# Side-chain swaps in an antibody against a Nonlabens glutaredoxin domain

The target sequence, from a glutaredoxin domain-containing protein of Nonlabens: MKSLFVLLFLFTRALAFSQTETSTQQETQLIVYGIDDCHYCHDSRALLDKNKVEYTFYDVDTNVAKRKEMIEGLKAASIDLKNLNMPVIKKSGRYLINDGDFDQFLEKLIPFTKDHVSKS

The starting antibody Fv: VH: QVQLQESGPGLVKPSETLSLTCTVSGYSLKKISLLGWIRQPPGKGLEWIGSIFDGVVADYNPSLKTRVTISVDTSKNQFSLKLSSVTAADTAVYYCARERVIFGGSQLRFLNVFDIWGQGTMVTVSS VL: QSALTQPPSASGSPGQSVTISCTGTSSDVGLLEDVSWYQQHPGKAPKLMIYEVSKRPSGVPDRFSGSKSGNTASLTVSGLQAEDEADYYCSSSASSTMTVFGGGTKLTVL

Predicted starting complex, target first:
Amino acid sequence: MKSLFVLLFLFTRALAFSQTETSTQQETQLIVYGIDDCHYCHDSRALLDKNKVEYTFYDVDTNVAKRKEMIEGLKAASIDLKNLNMPVIKKSGRYLINDGDFDQFLEKLIPFTKDHVSKS
Amino acid sequence: QVQLQESGPGLVKPSETLSLTCTVSGYSLKKISLLGWIRQPPGKGLEWIGSIFDGVVADYNPSLKTRVTISVDTSKNQFSLKLSSVTAADTAVYYCARERVIFGGSQLRFLNVFDIWGQGTMVTVSS
Amino acid sequence: QSALTQPPSASGSPGQSVTISCTGTSSDVGLLEDVSWYQQHPGKAPKLMIYEVSKRPSGVPDRFSGSKSGNTASLTVSGLQAEDEADYYCSSSASSTMTVFGGGTKLTVL
Repeated sequence: MKSLFVLLFLFTRALAFSQTETSTQQETQLIVYGIDDCHYCHDSRALLDKNKVEYTFYDVDTNVAKRKEMIEGLKAASIDLKNLNMPVIKKSGRYLINDGDFDQFLEKLIPFTKDHVSKS
Repeated sequence: QVQLQESGPGLVKPSETLSLTCTVSGYSLKKISLLGWIRQPPGKGLEWIGSIFDGVVADYNPSLKTRVTISVDTSKNQFSLKLSSVTAADTAVYYCARERVIFGGSQLRFLNVFDIWGQGTMVTVSS
Repeated sequence: QSALTQPPSASGSPGQSVTISCTGTSSDVGLLEDVSWYQQHPGKAPKLMIYEVSKRPSGVPDRFSGSKSGNTASLTVSGLQAEDEADYYCSSSASSTMTVFGGGTKLTVL
């Protein structure tokens, strides 16, 4: 766990390519779909903040366009929507969801944010 | 307060497309929704045709999926059923219905309950 | 194909209790966690009687109750009345957007 946090900082040192950071951030942007009043969403964002991970948060109860985007994306990824827990984390077309164990979800969260291209 | 009403032709010729509309009042289809079509042949049981979630994700009964399209028109607050290449076996009462889906705390919950039904419309497939 | 099996008929006399079963496969436990029950009188739309296995919507008499044991859900109608004569369907999800109905049970009040 703690050694992954050190690797996260070393990984972020690639930000030395400042001229491509905006484009890279848009293409590899971490998206958090959640609900403002959701304590799981609060805990997830707190962990991301503690690890200095940048992300964009969308409230899917109030943001219709982003709710539909999340649902379409999960369907395209063949993820079952039954009893979907917030938050839903998206990066590079991949998703991390809570399948009923939030502690396990949190354990996977930071490693998930570091996985740029391992899905081959 | 939420009401559903089916409309469309009561008679459809074999090989043609059955087309039905469900008009929703008292609830905006711009909001999160799960909407379904169910049919019942005369003297037989209920058969789920398909449902559409939030206007963007549809799932269909595997026995019908090659012939079925469900869609939502939020500007008219309606959703529709199209069933192509109909035969006499498609003669049934057709219901539209709302399935309950809510945000409950941290969870998008599917209650798996059709809590509001239209009155049903009889469609006969005959030449 | 329906993954939910109901007896085709059930009967009871006024004042008695009748139980209608709805059996899923043992490997599909999640399917029975959200069972609902519908009552349908002839010529009418189905009416929701029970949801989430055992919950009653407002306006449904408390003589209608639901339960589950193993891979079988049950609807019990106590204090049977003439107006309870109807078809009864169980239903559950196969996924977030897929629904399965049981084959239906015709309840006759003798």

The site includes a helical face bearing R67, K68, I71, E72 and K75, a stretch from L81 to M86 with a short strand in its middle, and a patch around I35, D37, C38 and Y40. The antibody sets CDR-H2 against the helix and CDR-H3 along the strand.

Antibody residues carry HC or LC, for heavy or light chain, and are numbered sequentially along each chain. Residues without a prefix are the target's. All structures here are computed, and every outcome is a prediction from a modelled interface, not a measurement. Each step is compared with the reference, the best design so far.

## HC D54S

HC D54, in CDR-H2, forms a salt bridge with R67, packs against R67 and I71, and has a backbone hydrogen bond to K68. Can a neutral serine do this job?

The variant is predicted to bind more weakly and is dropped. The model cannot place it reliably, so its contacts are unknown. Losing a negative charge beside two basic residues is a plausible cause.

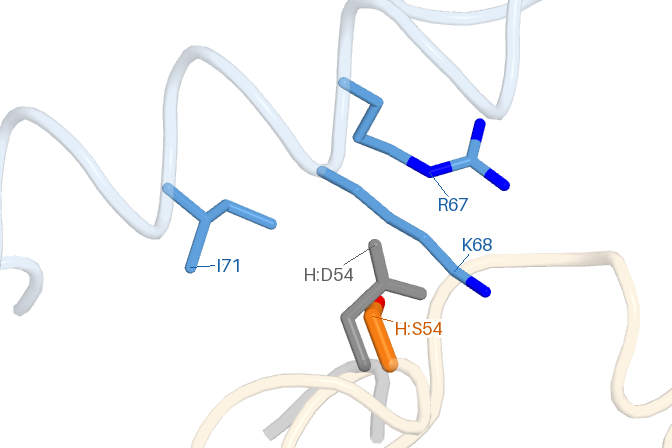
HC D54S near R67, K68 and I71, with the old side chain gray, the new one orange and target residues blue. The close-ups each come from a single predicted structure, whose polar contacts are dashed; the discussion ignores those that don't recur across predictions.

## HC L108H

In CDR-H3, HC L108 lies against L84, and their backbones share a hydrogen bond. What happens with histidine here?

Predicted affinity falls, and the leucine stays. Again no dependable pose emerges. Histidine can still offer a backbone hydrogen bond, so its polar ring may simply be a poor partner for L84.

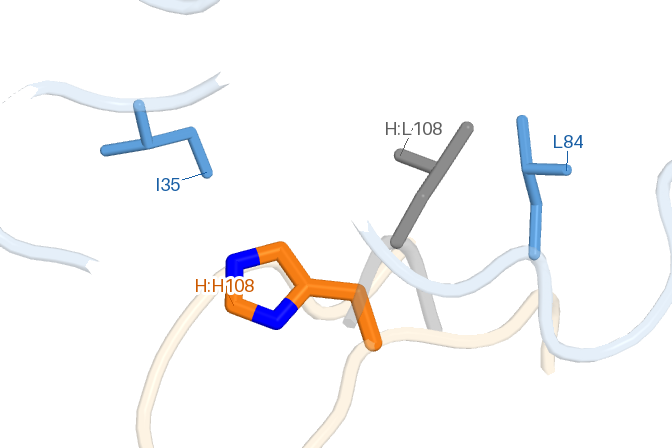
HC L108H laid onto the reference pose, with I35 and L84.

## HC V57L

HC V57 rests on I71 and K75 of the helix. Does an extra carbon make a difference?

The score is about level, so valine remains. Leucine touches the same two residues, while HC F53 loses contact with L81 and HC D54 with I71. The extra bulk seems to be accommodated without reaching anything new.

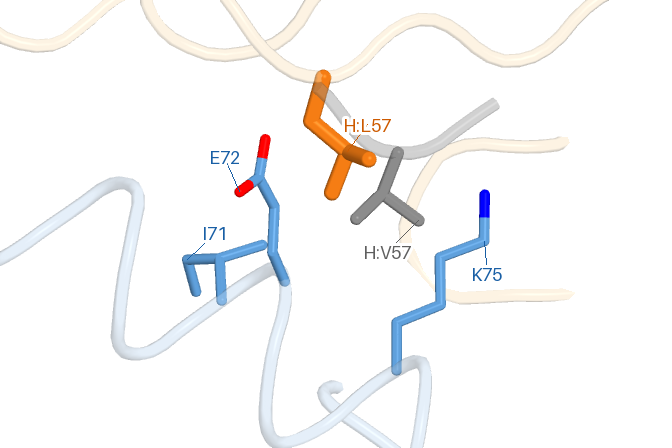
HC V57L beside I71, E72 and K75.

## HC I32V

HC I32, in CDR-H1, only grazes R67. What does trimming it to valine do?

The modelled interaction is essentially unchanged, and the swap is not kept. Valine grazes R67 too, as suits a peripheral position. CDR-H2 loses some packing on I71 and L81, at no evident cost.

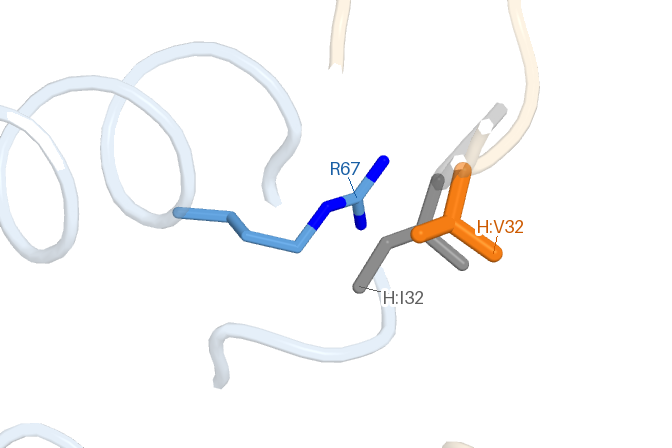
HC I32V near R67.

## HC D59L

HC D59, in CDR-H2, makes a salt bridge with K75. How does leucine, which has no charge, compare?

Predicted affinity holds roughly steady, and the reference stands. Leucine finds no lasting target contact, and HC V57 slips off I71. Salt bridges evidently differ in value: this one may gain little more than it pays to shed water.

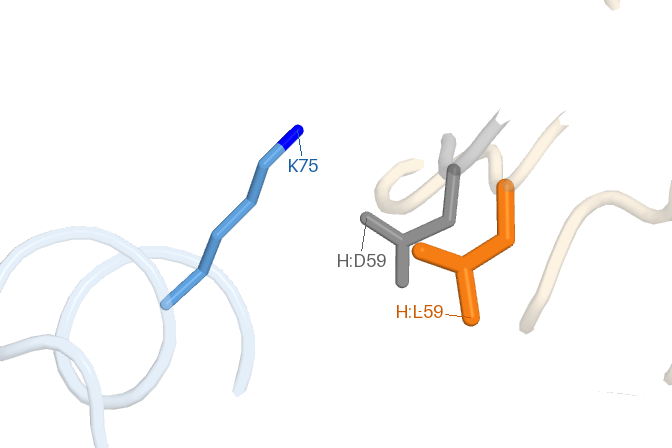
HC D59L near K75.

## HC G104T

HC G104 sits in CDR-H3 with no stable contact to the target. Will a threonine there matter?

The swap is predicted to stabilize the complex, and this design becomes the reference. Threonine makes no stable contact either, and HC F103 loses its packing on V60, so contacts do not explain the gain. Perhaps replacing a flexible glycine narrows the shapes the loop can adopt.

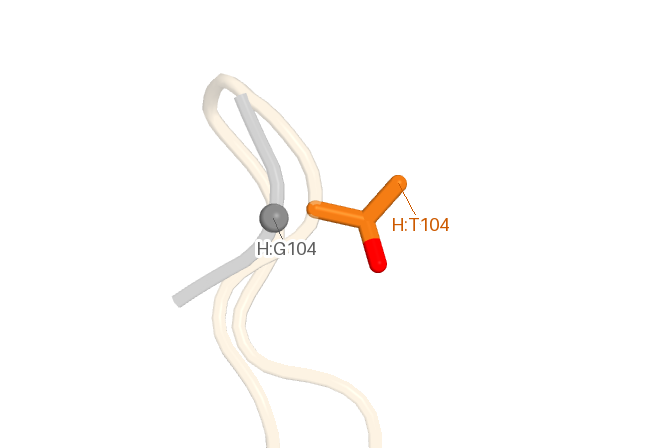
HC G104T, with no target residue near enough to be drawn.

## HC F53L

The ring of HC F53, in CDR-H2, packs on both I71 and L81. What if it becomes leucine?

The modelled interaction gets stronger, and the swap is carried forward. Leucine keeps only the I71 contact. A smaller, more adaptable hydrophobic group may sit more comfortably against the helix, though the contacts alone do not show why.

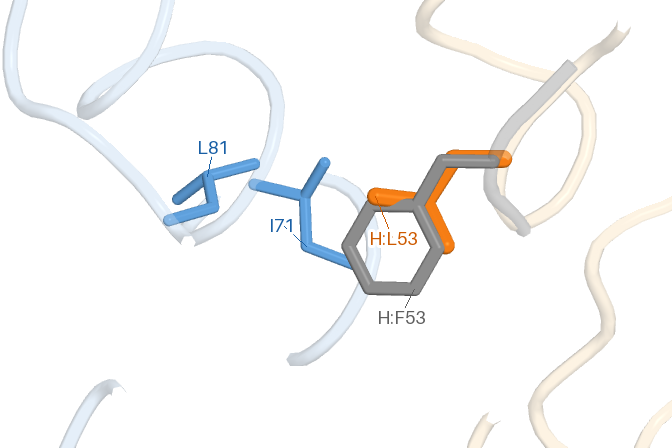
HC F53L with I71 and L81.

## HC G105P

HC G105, in CDR-H3, just brushes I35. How does the loop take a proline?

This variant is superior by the score and becomes the reference. Proline packs on D37 and C38. Elsewhere, HC D54 trades packing on K68 for a salt bridge with it, HC V57 reaches E72, and HC Q107 exchanges packing on N83 for a hydrogen bond to N85. A side chain probably fills space that glycine left empty, and the altered contacts elsewhere may contribute.

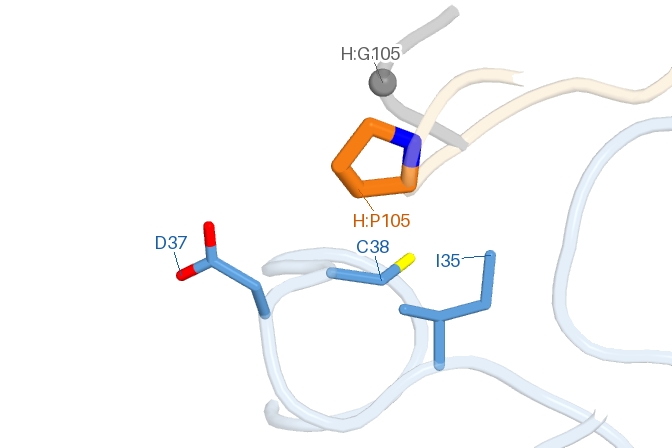
HC G105P beside I35, D37 and C38.

## HC R109Q

In the current reference, HC R109 of CDR-H3 packs on N83 and hydrogen-bonds to it. Can glutamine stand in?

The two designs score about alike, and arginine is retained. Glutamine keeps the packing but not the hydrogen bond, which suggests that neither that bond nor the positive charge counts for much.

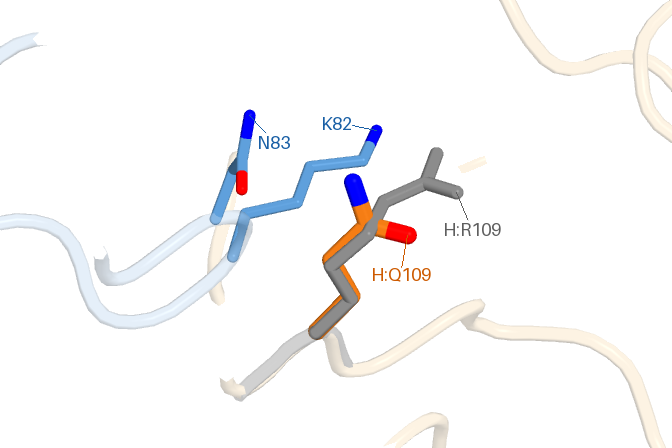
HC R109Q near K82 and N83.

## HC L108P

Back at HC L108, the leucine still packs on L84 and pairs with its backbone. What does proline do in this part of CDR-H3?

It is predicted to destabilize the complex severely and is discarded. No trustworthy pose is found. Proline lacks a backbone NH and fits poorly into paired strands, so it may disrupt the pairing as well as remove leucine's packing. That would explain a larger loss than with histidine.

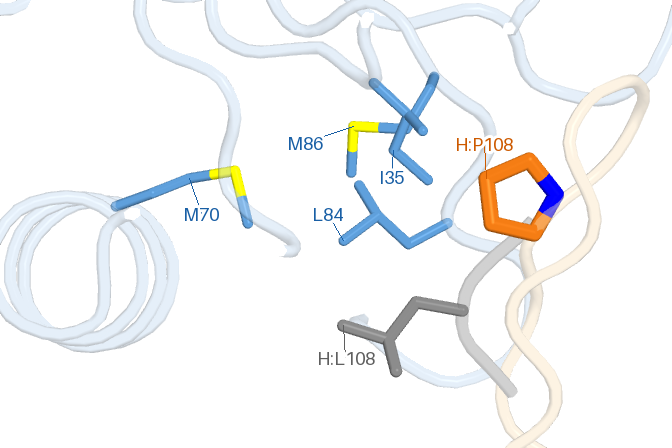
HC L108P with I35, M70, L84 and M86.

## LC S93W

LC S93, in CDR-L3, hydrogen-bonds to K82 in the reference. What comes of a bulky tryptophan?

Predicted affinity hardly moves, so serine stays. Tryptophan packs on K82, but the salt bridge from LC D34 to that lysine disappears, as does the packing of HC R109 on N83. The new contact may just offset those lost.

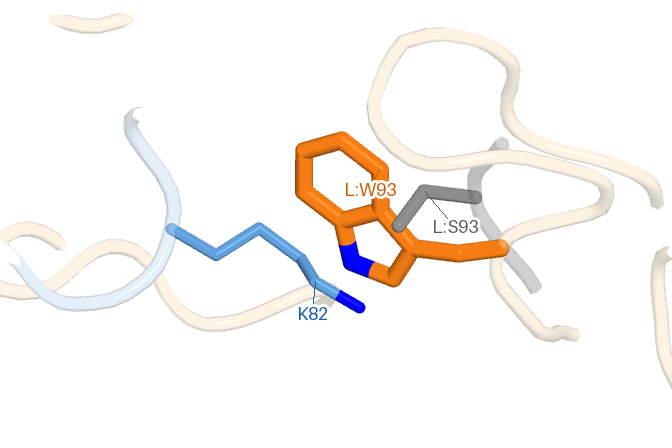
LC S93W beside K82.

## HC F110I

HC F110, in CDR-H3, now packs on L81 and shares a backbone hydrogen bond with K82. How does a branched aliphatic side chain fare?

The variant is predicted to bind more tightly and takes over as the reference. Isoleucine preserves both contacts and also packs on K82. HC N112 gains a hydrogen bond to K82 while LC S93 loses its own, and HC R109 no longer packs on N83. Isoleucine favors an extended backbone, which may suit this spot beside the strand.

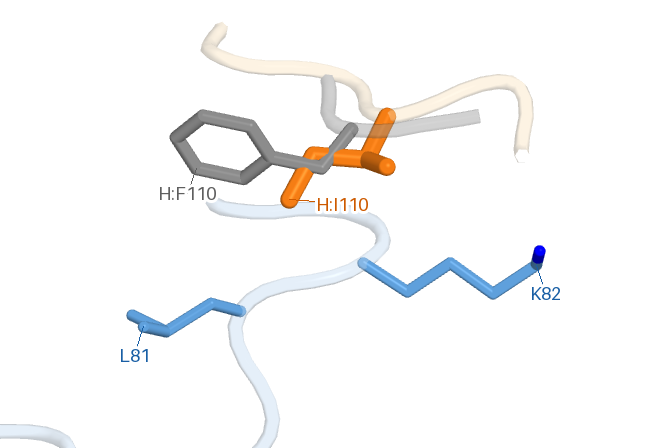
HC F110I with L81 and K82.

## LC T97P

LC T97, in CDR-L3, makes only glancing contact with K75. Does proline change anything?

The modelled interaction is about as strong as before, and the swap is left behind. Proline has no persistent target contact, and the hydrogen bond to K82 passes from HC N112 back to LC S93. Those two partners appear interchangeable.

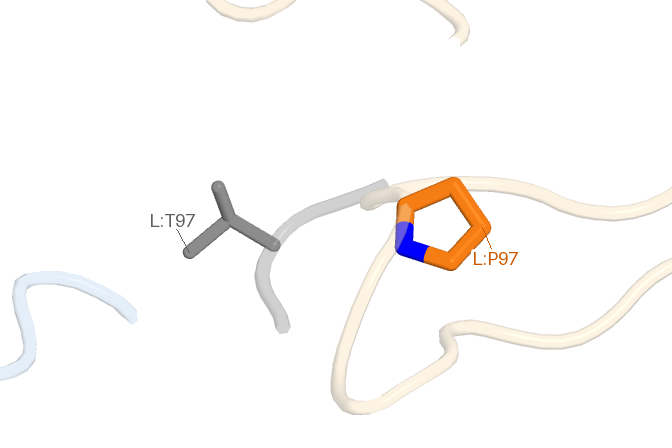
LC T97P with the earlier binder laid onto the new pose and no target residue near enough to be drawn.

## HC S106T

HC S106, in CDR-H3, packs on Y40 and makes a backbone hydrogen bond with M86. What does an added methyl group do?

The score is much the same, and serine is kept. Threonine reproduces both contacts. The hydrogen bond belongs to the main chain, so either small side chain can presumably support it.

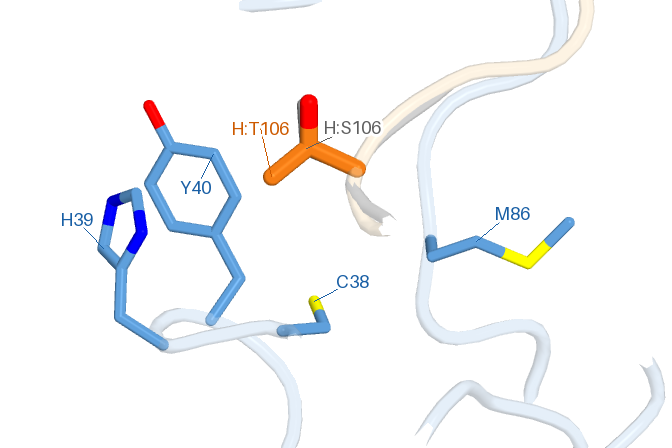
HC S106T among C38, H39, Y40 and M86.

## LC D34E

LC D34, in CDR-L1, forms a salt bridge with K82. Does the length of the acid matter?

Predicted binding stays level, and so does the reference. Glutamate makes the same bridge, probably because a flexible lysine can meet either length.

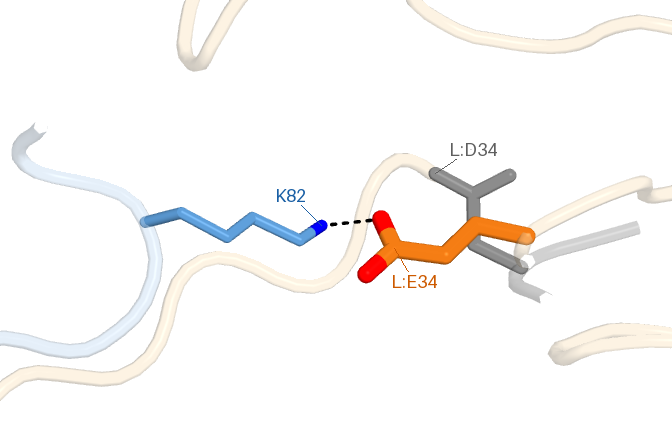
LC D34E beside K82.

## HC P105S

HC P105 now packs on I35, D37 and C38. How does serine compare with the ring?

There is no appreciable change in predicted affinity, and proline remains. Serine touches the same three residues. The earlier gain over glycine therefore seems to come from having a small side chain here, with no special need for proline's rigidity.

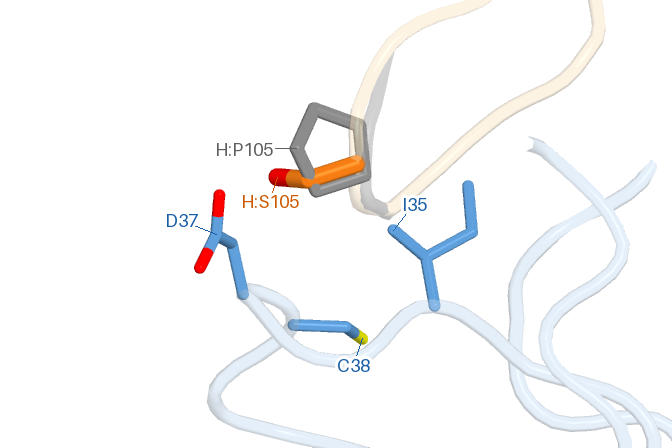
HC P105S beside I35, D37 and C38.

## The resulting design

The best design carries HC F53L + HC G104T + HC G105P + HC F110I. It is predicted to bind far more tightly than the starting antibody, and its interface is modelled with confidence.

Its sequence: VH: QVQLQESGPGLVKPSETLSLTCTVSGYSLKKISLLGWIRQPPGKGLEWIGSILDGVVADYNPSLKTRVTISVDTSKNQFSLKLSSVTAADTAVYYCARERVIFTPSQLRILNVFDIWGQGTMVTVSS VL: QSALTQPPSASGSPGQSVTISCTGTSSDVGLLEDVSWYQQHPGKAPKLMIYEVSKRPSGVPDRFSGSKSGNTASLTVSGLQAEDEADYYCSSSASSTMTVFGGGTKLTVL

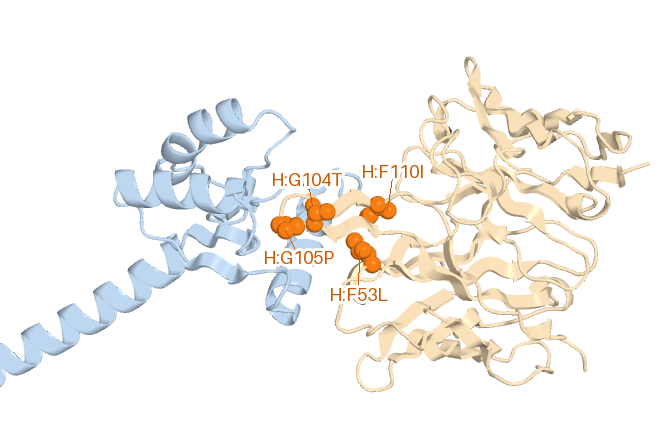
The final complex, with the target pale blue, the antibody pale orange and the side chains that differ from the start as orange spheres.

## What does this target want from a binder?

The predictions favor a CDR-H3 that pairs its backbone with the target, through HC 106 to M86, HC 108 to L84 and HC 110 to K82. Along it, they favor serine or threonine at HC 106, leucine at HC 108 and isoleucine over phenylalanine at HC 110. Glycine is less suitable earlier in the loop, where threonine serves at HC 104 and proline or serine at HC 105. HC F103 covers I35, V60, D61 and R67, but no swap tests it.

On the helix, the predictions favor aspartate at HC 54, facing R67 and K68, with aliphatic side chains around I71: leucine at HC 53, and valine or leucine at HC 57. The swaps tried at HC 32, HC 59, HC 109, LC 34, LC 93 and LC 97 make little predicted difference, even where a salt bridge or hydrogen bond is lost.

The changes to avoid, by these predictions, are serine in place of the acid at HC 54, histidine at HC 108 and, above all, proline at HC 108, in the middle of the backbone pairing.